# Side-chain replacements in a minibinder against nucleoside diphosphate kinase

The target, nucleoside diphosphate kinase: MTDSSKDLETIERTFVAFKPDAVQRGIVGEILQRLERAGLKIVAMKMVKASNDLLHEHYSEHKGKDFFENLIDFMGDGPVIAGVLEGVKAVSVVRKLVGATEPYEAAAGTIRGDYAHVSVEHSNKKDKAVKNLIHASGNLEEAEKEIGLWFSDDEIYTYNRADKAHLM

The starting minibinder, 75 residues long: RRRYRIIIILKEEIKPGVYLASVIVKEGDKIQTIEAEIPEEDLKRGEVTVNIDGEEIEFRLVRKSEVFFFVQKDQ

Predicted structure:
Amino acid sequence: MTDSSKDLETIERTFVAFKPDAVQRGIVGEILQRLERAGLKIVAMKMVKASNDLLHEHYSEHKGKDFFENLIDFMGDGPVIAGVLEGVKAVSVVRKLVGATEPYEAAAGTIRGDYAHVSVEHSNKKDKAVKNLIHASGNLEEAEKEIGLWFSDDEIYTYNRADKAHLM
Amino acid sequence: RRRYRIIIILKEEIKPGVYLASVIVKEGDKIQTIEAEIPEEDLKRGEVTVNIDGEEIEFRLVRKSEVFFFVQKDQ
Repeated sequence: MTDSSKDLETIERTFVAFKPDAVQRGIVGEILQRLERAGLKIVAMKMVKASNDLLHEHYSEHKGKDFFENLIDFMGDGPVIAGVLEGVKAVSVVRKLVGATEPYEAAAGTIRGDYAHVSVEHSNKKDKAVKNLIHASGNLEEAEKEIGLWFSDDEIYTYNRADKAHLM
Repeated sequence: RRRYRIIIILKEEIKPGVYLASVIVKEGDKIQTIEAEIPEEDLKRGEVTVNIDGEEIEFRLVRKSEVFFFVQKDQ
């Protein structure tokens, strides 16, 4: 008897959102290519105007903090592209590819380090959230919550990449 | 036709076999979060009942991982 559940225990799904700055700069394709070339499988993707209720719940751990409303304002500034990526340790891998929260100190080779140069200090002086291109779930529990918030089950798909045997 | 979907995130066991949980309730574009006490036996059975806006609504488990995903049972 094959125990297929053990074979899948390290396969994760994580949530990403291309923020309004990435969408309006027209660099979603360049950023997405980096995720796909790492072998991560896209299992859901849509462009949405995030509702206020969705954003308040998405950022609910930050309620009461000085920057909370700036986060809501930023993410509500235009449409976002939400996505679900699947892969071995997908949460950690996406966070590694994205880089540090502040783009100016994100390493070269990361999305934030290669495509932006702003700091929290600069952004605070403008009373704005830091424009850092992409949200990536911080851990697996957060990823599963965020996937459930942004997607219904019928918007998430099962399929195999043609190169699966070489990726995993 | 509108259906509730919920995500249950367990916080702590407040007495033997009963958990305090955050319940994120989705009804189309509307999202609200409530706190509820969830019996462990309901989680094990994969069926929970949650009071939403004064109405007791039954849900069945569709996925368990770090959190619990439920859909409203067909009526």

The site lay mainly on two helical stretches of the target. One carried D53, L54 and E57; the other ran from L140 past the charged E141, E144 and K145 to a nonpolar patch at G148 and L149. The binder met this surface with its strands and with a loop spanning positions 65 to 67.

All structures and effects on binding were predicted by a model, and none was measured. Each step made replacements in the binder, starting from the running best.

## R to M at position 5, K to V at 26, I to L at 31, E to R at 66

These four replacements made the design less likely to bind, by the model. In the starting design, K26 hydrogen-bonded to the backbone of target G148 and L149, I31 nestled against target L54 and its neighbours, and E66 lay along target L140, E141 and E144. The variant could not be placed reliably, leaving the cause open.

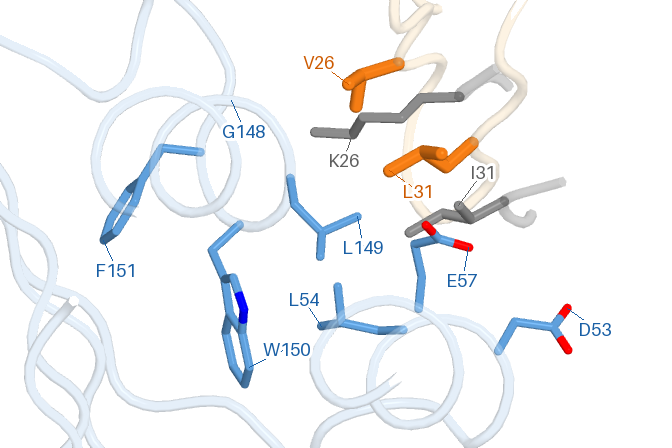
I to L at position 31 and K to V at 26, with old side chains gray, new ones orange, and target residues, including L54 and L149, blue. Throughout, dashed lines are the polar contacts of just the one model drawn; the description keeps to bonds found in a majority of the models.

## I to L at position 7, E to D at 66

Computed binding was essentially unchanged by this conservative pair, and the starting design was retained. Binder I7 had rested on target G148. Leucine kept the nonpolar bulk and aspartate the charge, which may explain the tolerance, although the new contacts were uncertain.

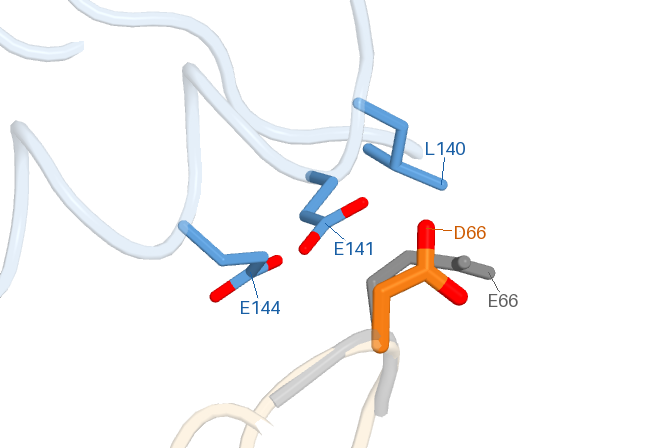
E to D at position 66, beside target L140, E141 and E144.

## I to V at position 7, K to A at 30

With valine and alanine, computed binding went down. Binder K30 had only grazed target D53, whereas I7 covered target G148. Because glycine offers no side chain to reach back, valine may have been too short, but no dependable structure supported this reading.

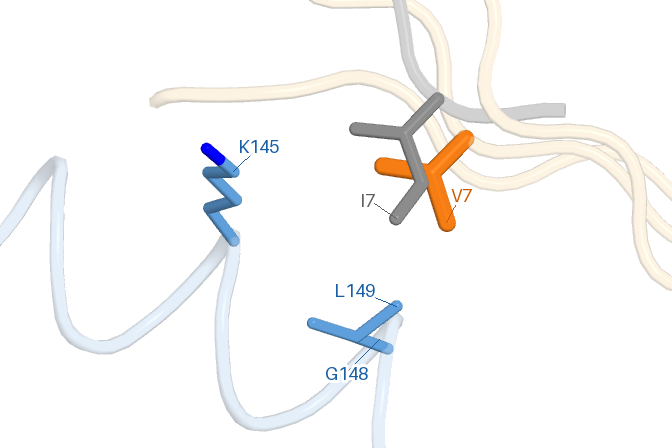
I to V at position 7, facing target K145, G148 and L149.

## I to L at position 9, K to A at 64

Leucine and alanine together were computed to be favorable, and this design became the running best. Binder L9 lay against target K145, as isoleucine had, and nearby I7 now also reached target L149. Position 64 made no lasting contact before or after. Leucine's different branching may have let the first strand settle more closely, though the replacements were not tested separately.

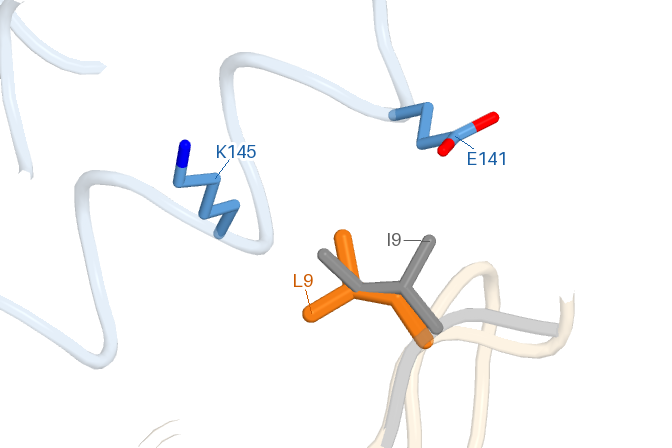
I to L at position 9, near target E141 and K145.

## E to K at position 66, V to K at 71

The two lysines lowered computed binding and were dropped. Binder E66 had lain beside target E141 and E144, where a positive charge would seem welcome, and V71 had no regular partner on the target. Those contacts did not explain the loss, and the variant's placement was uncertain.

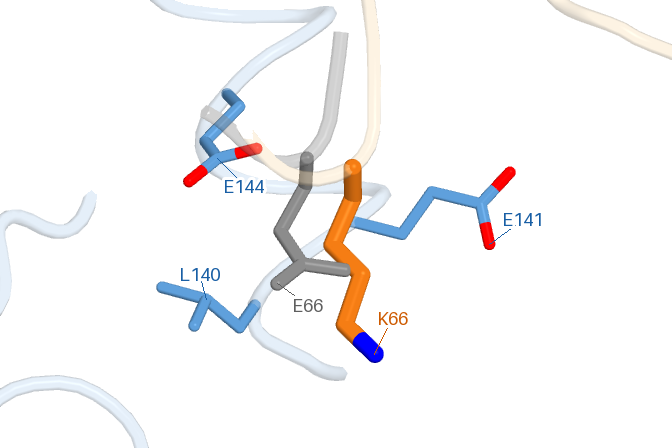
E to K at position 66, beside target L140, E141 and E144.

## I to F at position 7, T to H at 33

By the model, these two aromatic residues made the design far less likely to bind. Binder I7 had fitted against target G148 and L149, while T33 hydrogen-bonded to target E57. The rings may have crowded the first contact or broken the second; no reliable complex emerged to show which.

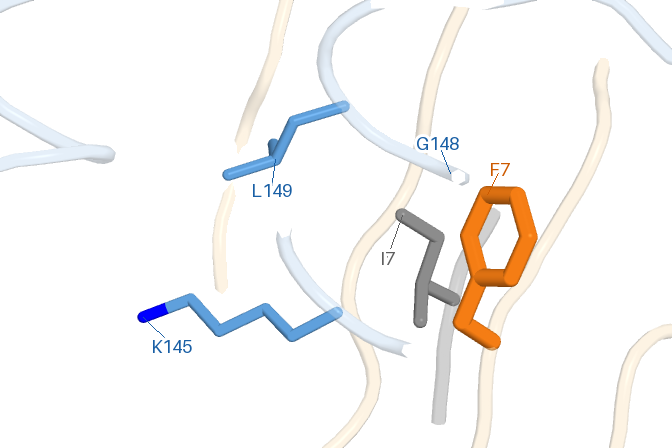
I to F at position 7, facing target K145, G148 and L149.

## L to E at position 9, E to D at 66

Computed binding fell sharply with this acidic pair, and the bound arrangement was unresolved. Aspartate at 66 had been tolerated earlier, so suspicion fell on position 9. Although glutamate could in principle pair with target K145, binder L9 had probably been using that lysine's hydrocarbon stem as a nonpolar surface.

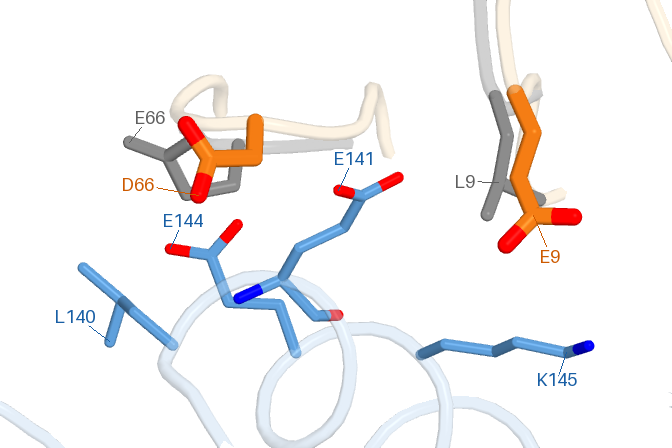
L to E at position 9 and E to D at 66, with target L140, E141, E144 and K145.

## I to L at position 7, K to G at 26

This combination was computed to be strongly unfavorable, with no convincing fit to the target. Since leucine at 7 had appeared in a neutral step, glycine was the likelier cause. It removed the side chain that had engaged target G148 and L149, and glycine also tends to destabilize strands.

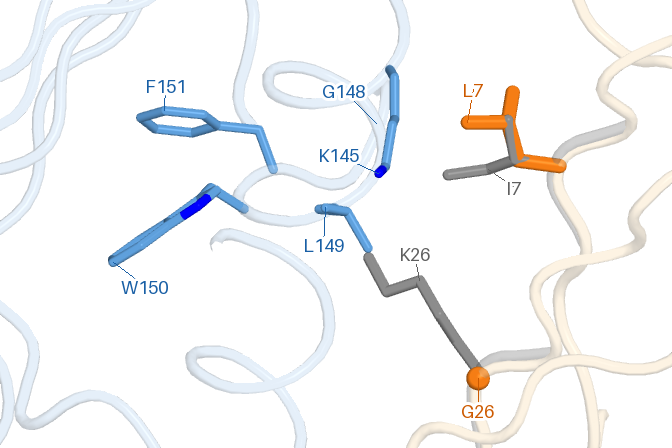
I to L at position 7 and K to G at 26, overlaid on the earlier design's pose near target G148 and L149.

## K to L at position 26, F to S at 69

Computed binding rose sharply with leucine and serine, and both were carried forward. Binder L26 kept the contact with target L149 but gave up lysine's hydrogen bonds to the backbone of target G148 and L149. Binder R5 took over those bonds and also leaned on target S152. At position 69, serine lost phenylalanine's faint contact with target G148. The gain plausibly reflected a division of labour, with leucine covering the nonpolar patch and arginine satisfying the backbone carbonyls.

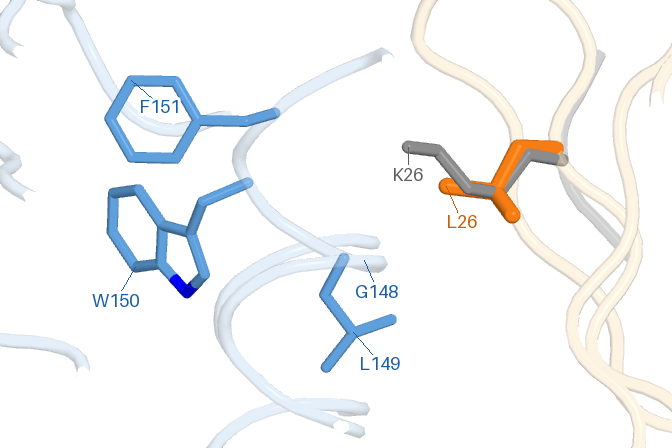
K to L at position 26, near target G148, L149, W150 and F151.

## V to P at position 67, S to F at 69

With proline and phenylalanine, the design was much less likely to bind, by the model. Binder V67 had touched target E144 and K145, but proline reached only E144. Binder F69 and R63 gained contact with target G148 and E144, respectively, yet S65 lost target E144, E66 lost target L140, and R5 lost its bond to target L149. Proline, which is rigid and lacks an amide hydrogen, may have distorted the loop.

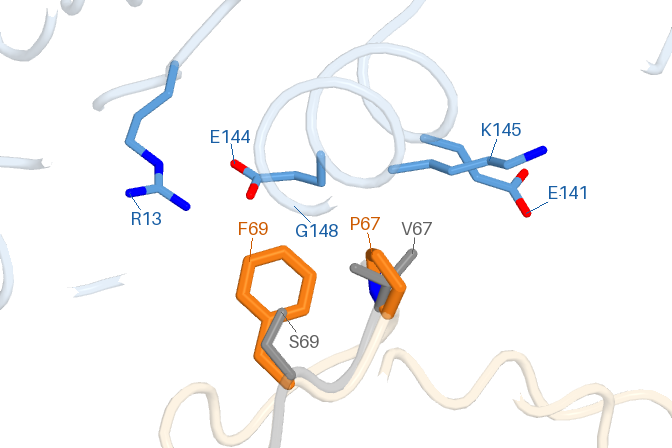
V to P at position 67 and S to F at 69, with target E144, K145 and G148.

## L to K at position 26, K to R at 30

These basic residues sent computed binding steeply down. Binder K26 reclaimed the backbone of target G148 and L149, R5 lost its bonds there, and D29 parted from target S51. Arginine at 30 only skimmed target D53, as lysine had. This suggested that K26 competed with R5 for the same carbonyls.

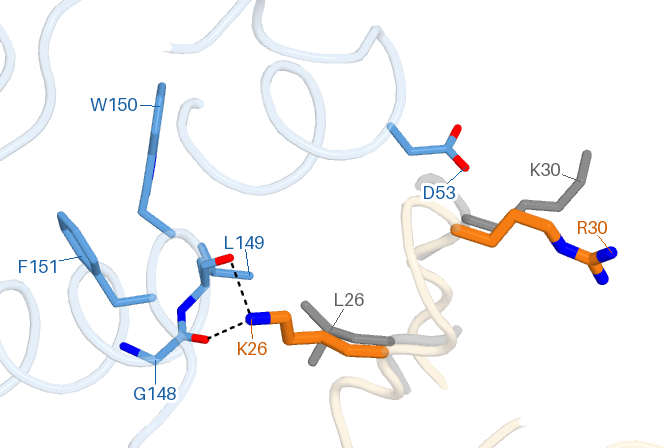
L to K at position 26 and K to R at 30, with target D53, G148 and L149.

## E to W at position 66, V to Q at 67

Tryptophan and glutamine were computed to be highly unfavorable. The old residues had followed the target helix from L140 to K145. A bulky ring and a longer polar side chain may have fitted it poorly, though their positions could not be established.

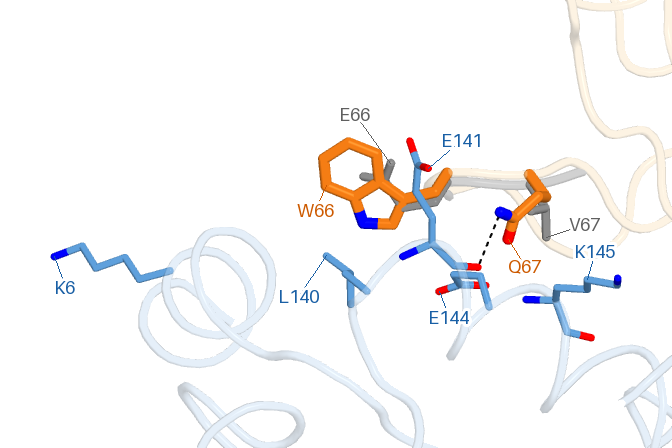
E to W at position 66 and V to Q at 67, near target L140, E144 and K145.

## I to Q at position 7, L to A at 9, D to V at 29, E to D at 66

This set left the design far less likely to bind, by the model, and without a trustworthy placement. Binder I7 and L9 had covered target K145, G148 and L149, and D29 had touched target S51. Loss of nonpolar surface on the first strand was a plausible cause, but it was not isolated.

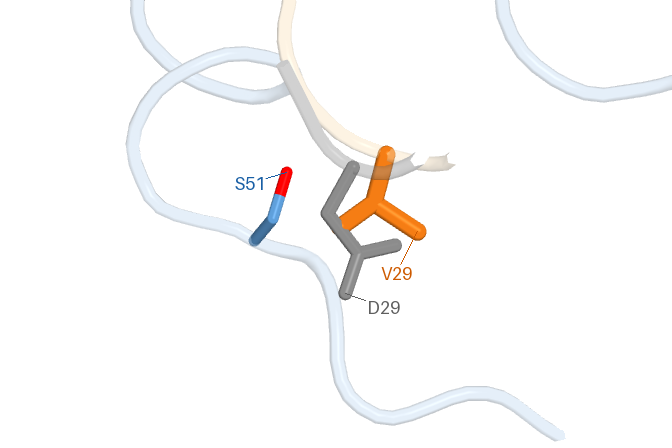
D to V at position 29, overlaid on the earlier design's pose beside target S51.

## I to V at position 24, L to R at 26

Computed binding dropped heavily with valine and arginine. Binder I24 had spanned target E57, K145 and L149, linking both helical stretches, and L26 had also rested on L149. The new contacts were unclear, but shortening one side chain and charging the other probably weakened this nonpolar cluster.

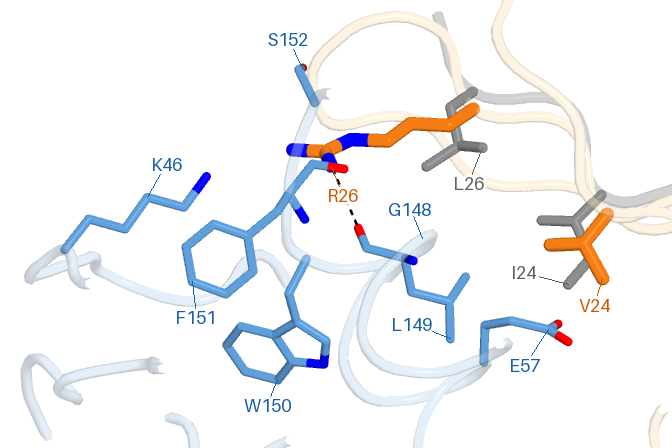
I to V at position 24 and L to R at 26, with target E57, G148 and L149.

## E to H at position 66, V to Y at 67

Histidine and tyrosine were computed to be unfavorable. Binder H66 kept the old contacts and added side-chain and backbone hydrogen bonds to target E144, while Y67 lay on target E141 and K145. Elsewhere, binder L9 left target K145, R63 lost a salt bridge to target E144, and R5 lost its bond to target L149. The local gains apparently did not offset the wider rearrangement.

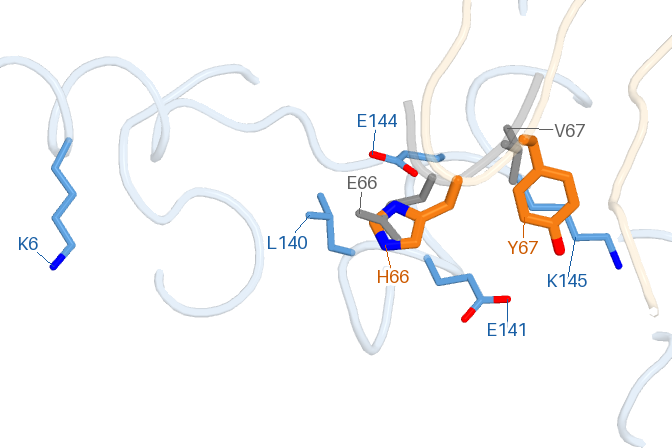
E to H at position 66 and V to Y at 67, near target E141, E144 and K145.

## K to R at position 30, Q to D at 32, S to G at 65, E to K at 66

Together, these replacements made the design far more likely to bind, by the model, and it became the running best. Binder K66 still lay along target L140, E141 and E144, and the backbones of K66 and V67 now hydrogen-bonded to E144. Binder G65 only brushed that glutamate, R30 remained marginal at target D53, and D32 had no stable contact. The gain came despite losing the links of binder R5 to target L149, D29 to target S51, and R63 to target E144.

Glycine may have let the loop turn its amides toward E144, while lysine suited the acidic surroundings. Lysine at 66 had also appeared in an unfavorable pair, however, and could not be credited alone.

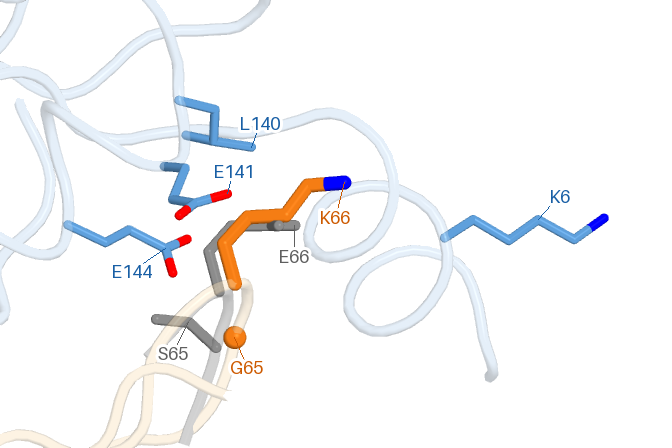
S to G at position 65 and E to K at 66, beside target L140, E141 and E144.

## R to L at position 30, G to A at 65

Computed binding went down greatly with leucine and alanine, and neither was kept. Binder R30 and G65 had made only glancing contact with target D53 and E144, which did not account for so large a loss. The loop may have depended on a shape easiest for glycine, but the variant's structure was too uncertain to tell.

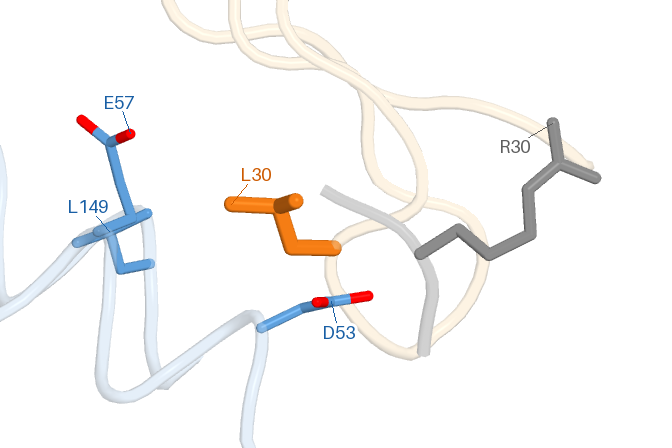
R to L at position 30, near target D53, E57 and L149.

## The final design and what the target favored

The best design overall: RRRYRIIILLKEEIKPGVYLASVIVLEGDRIDTIEAEIPEEDLKRGEVTVNIDGEEIEFRLVRAGKVFSFVQKDQ

It differed from the start at L9, L26, R30, D32, A64, G65, K66 and S69. By the model it was far more likely to bind, and its interface was predicted with confidence.

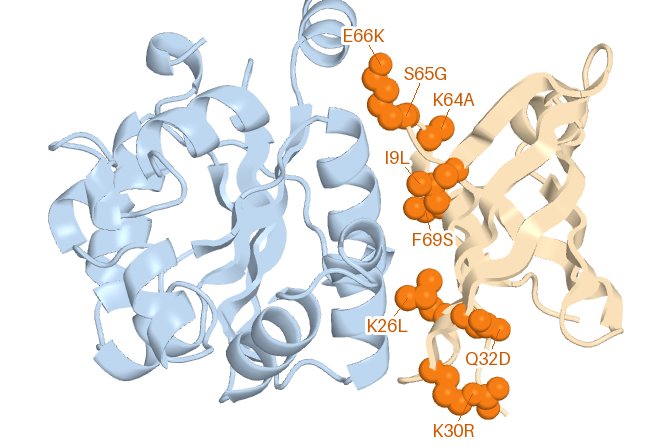
The final complex, with the target pale blue, the binder pale orange, and side chains that differ from the start as orange spheres.

The predictions favored a core of medium-sized aliphatic side chains. Binder I7, L9, I24 and L26 covered target K145, G148 and L149, while I31 lay against target D53, L54 and E57. Polar contacts bordered this core: binder R5 hydrogen-bonded to the backbone of target G148 and F151, T33 bonded to target E57, and R63 formed a salt bridge with target D153, which V62 also touched. At the acidic end of the site, the favored binder loop combined a flexible G65, a positive K66 and a compact V67, offering its backbone to target E144.

Designs fared worse in the predictions when they shortened the core side chains, made them polar or charged, placed a ring at position 7, or put proline or large aromatics in the loop. Because every step combined replacements, these preferences were inferred from the overall pattern. They pointed to close nonpolar packing around target G148 and L149, with hydrogen bonds supplied from its edges.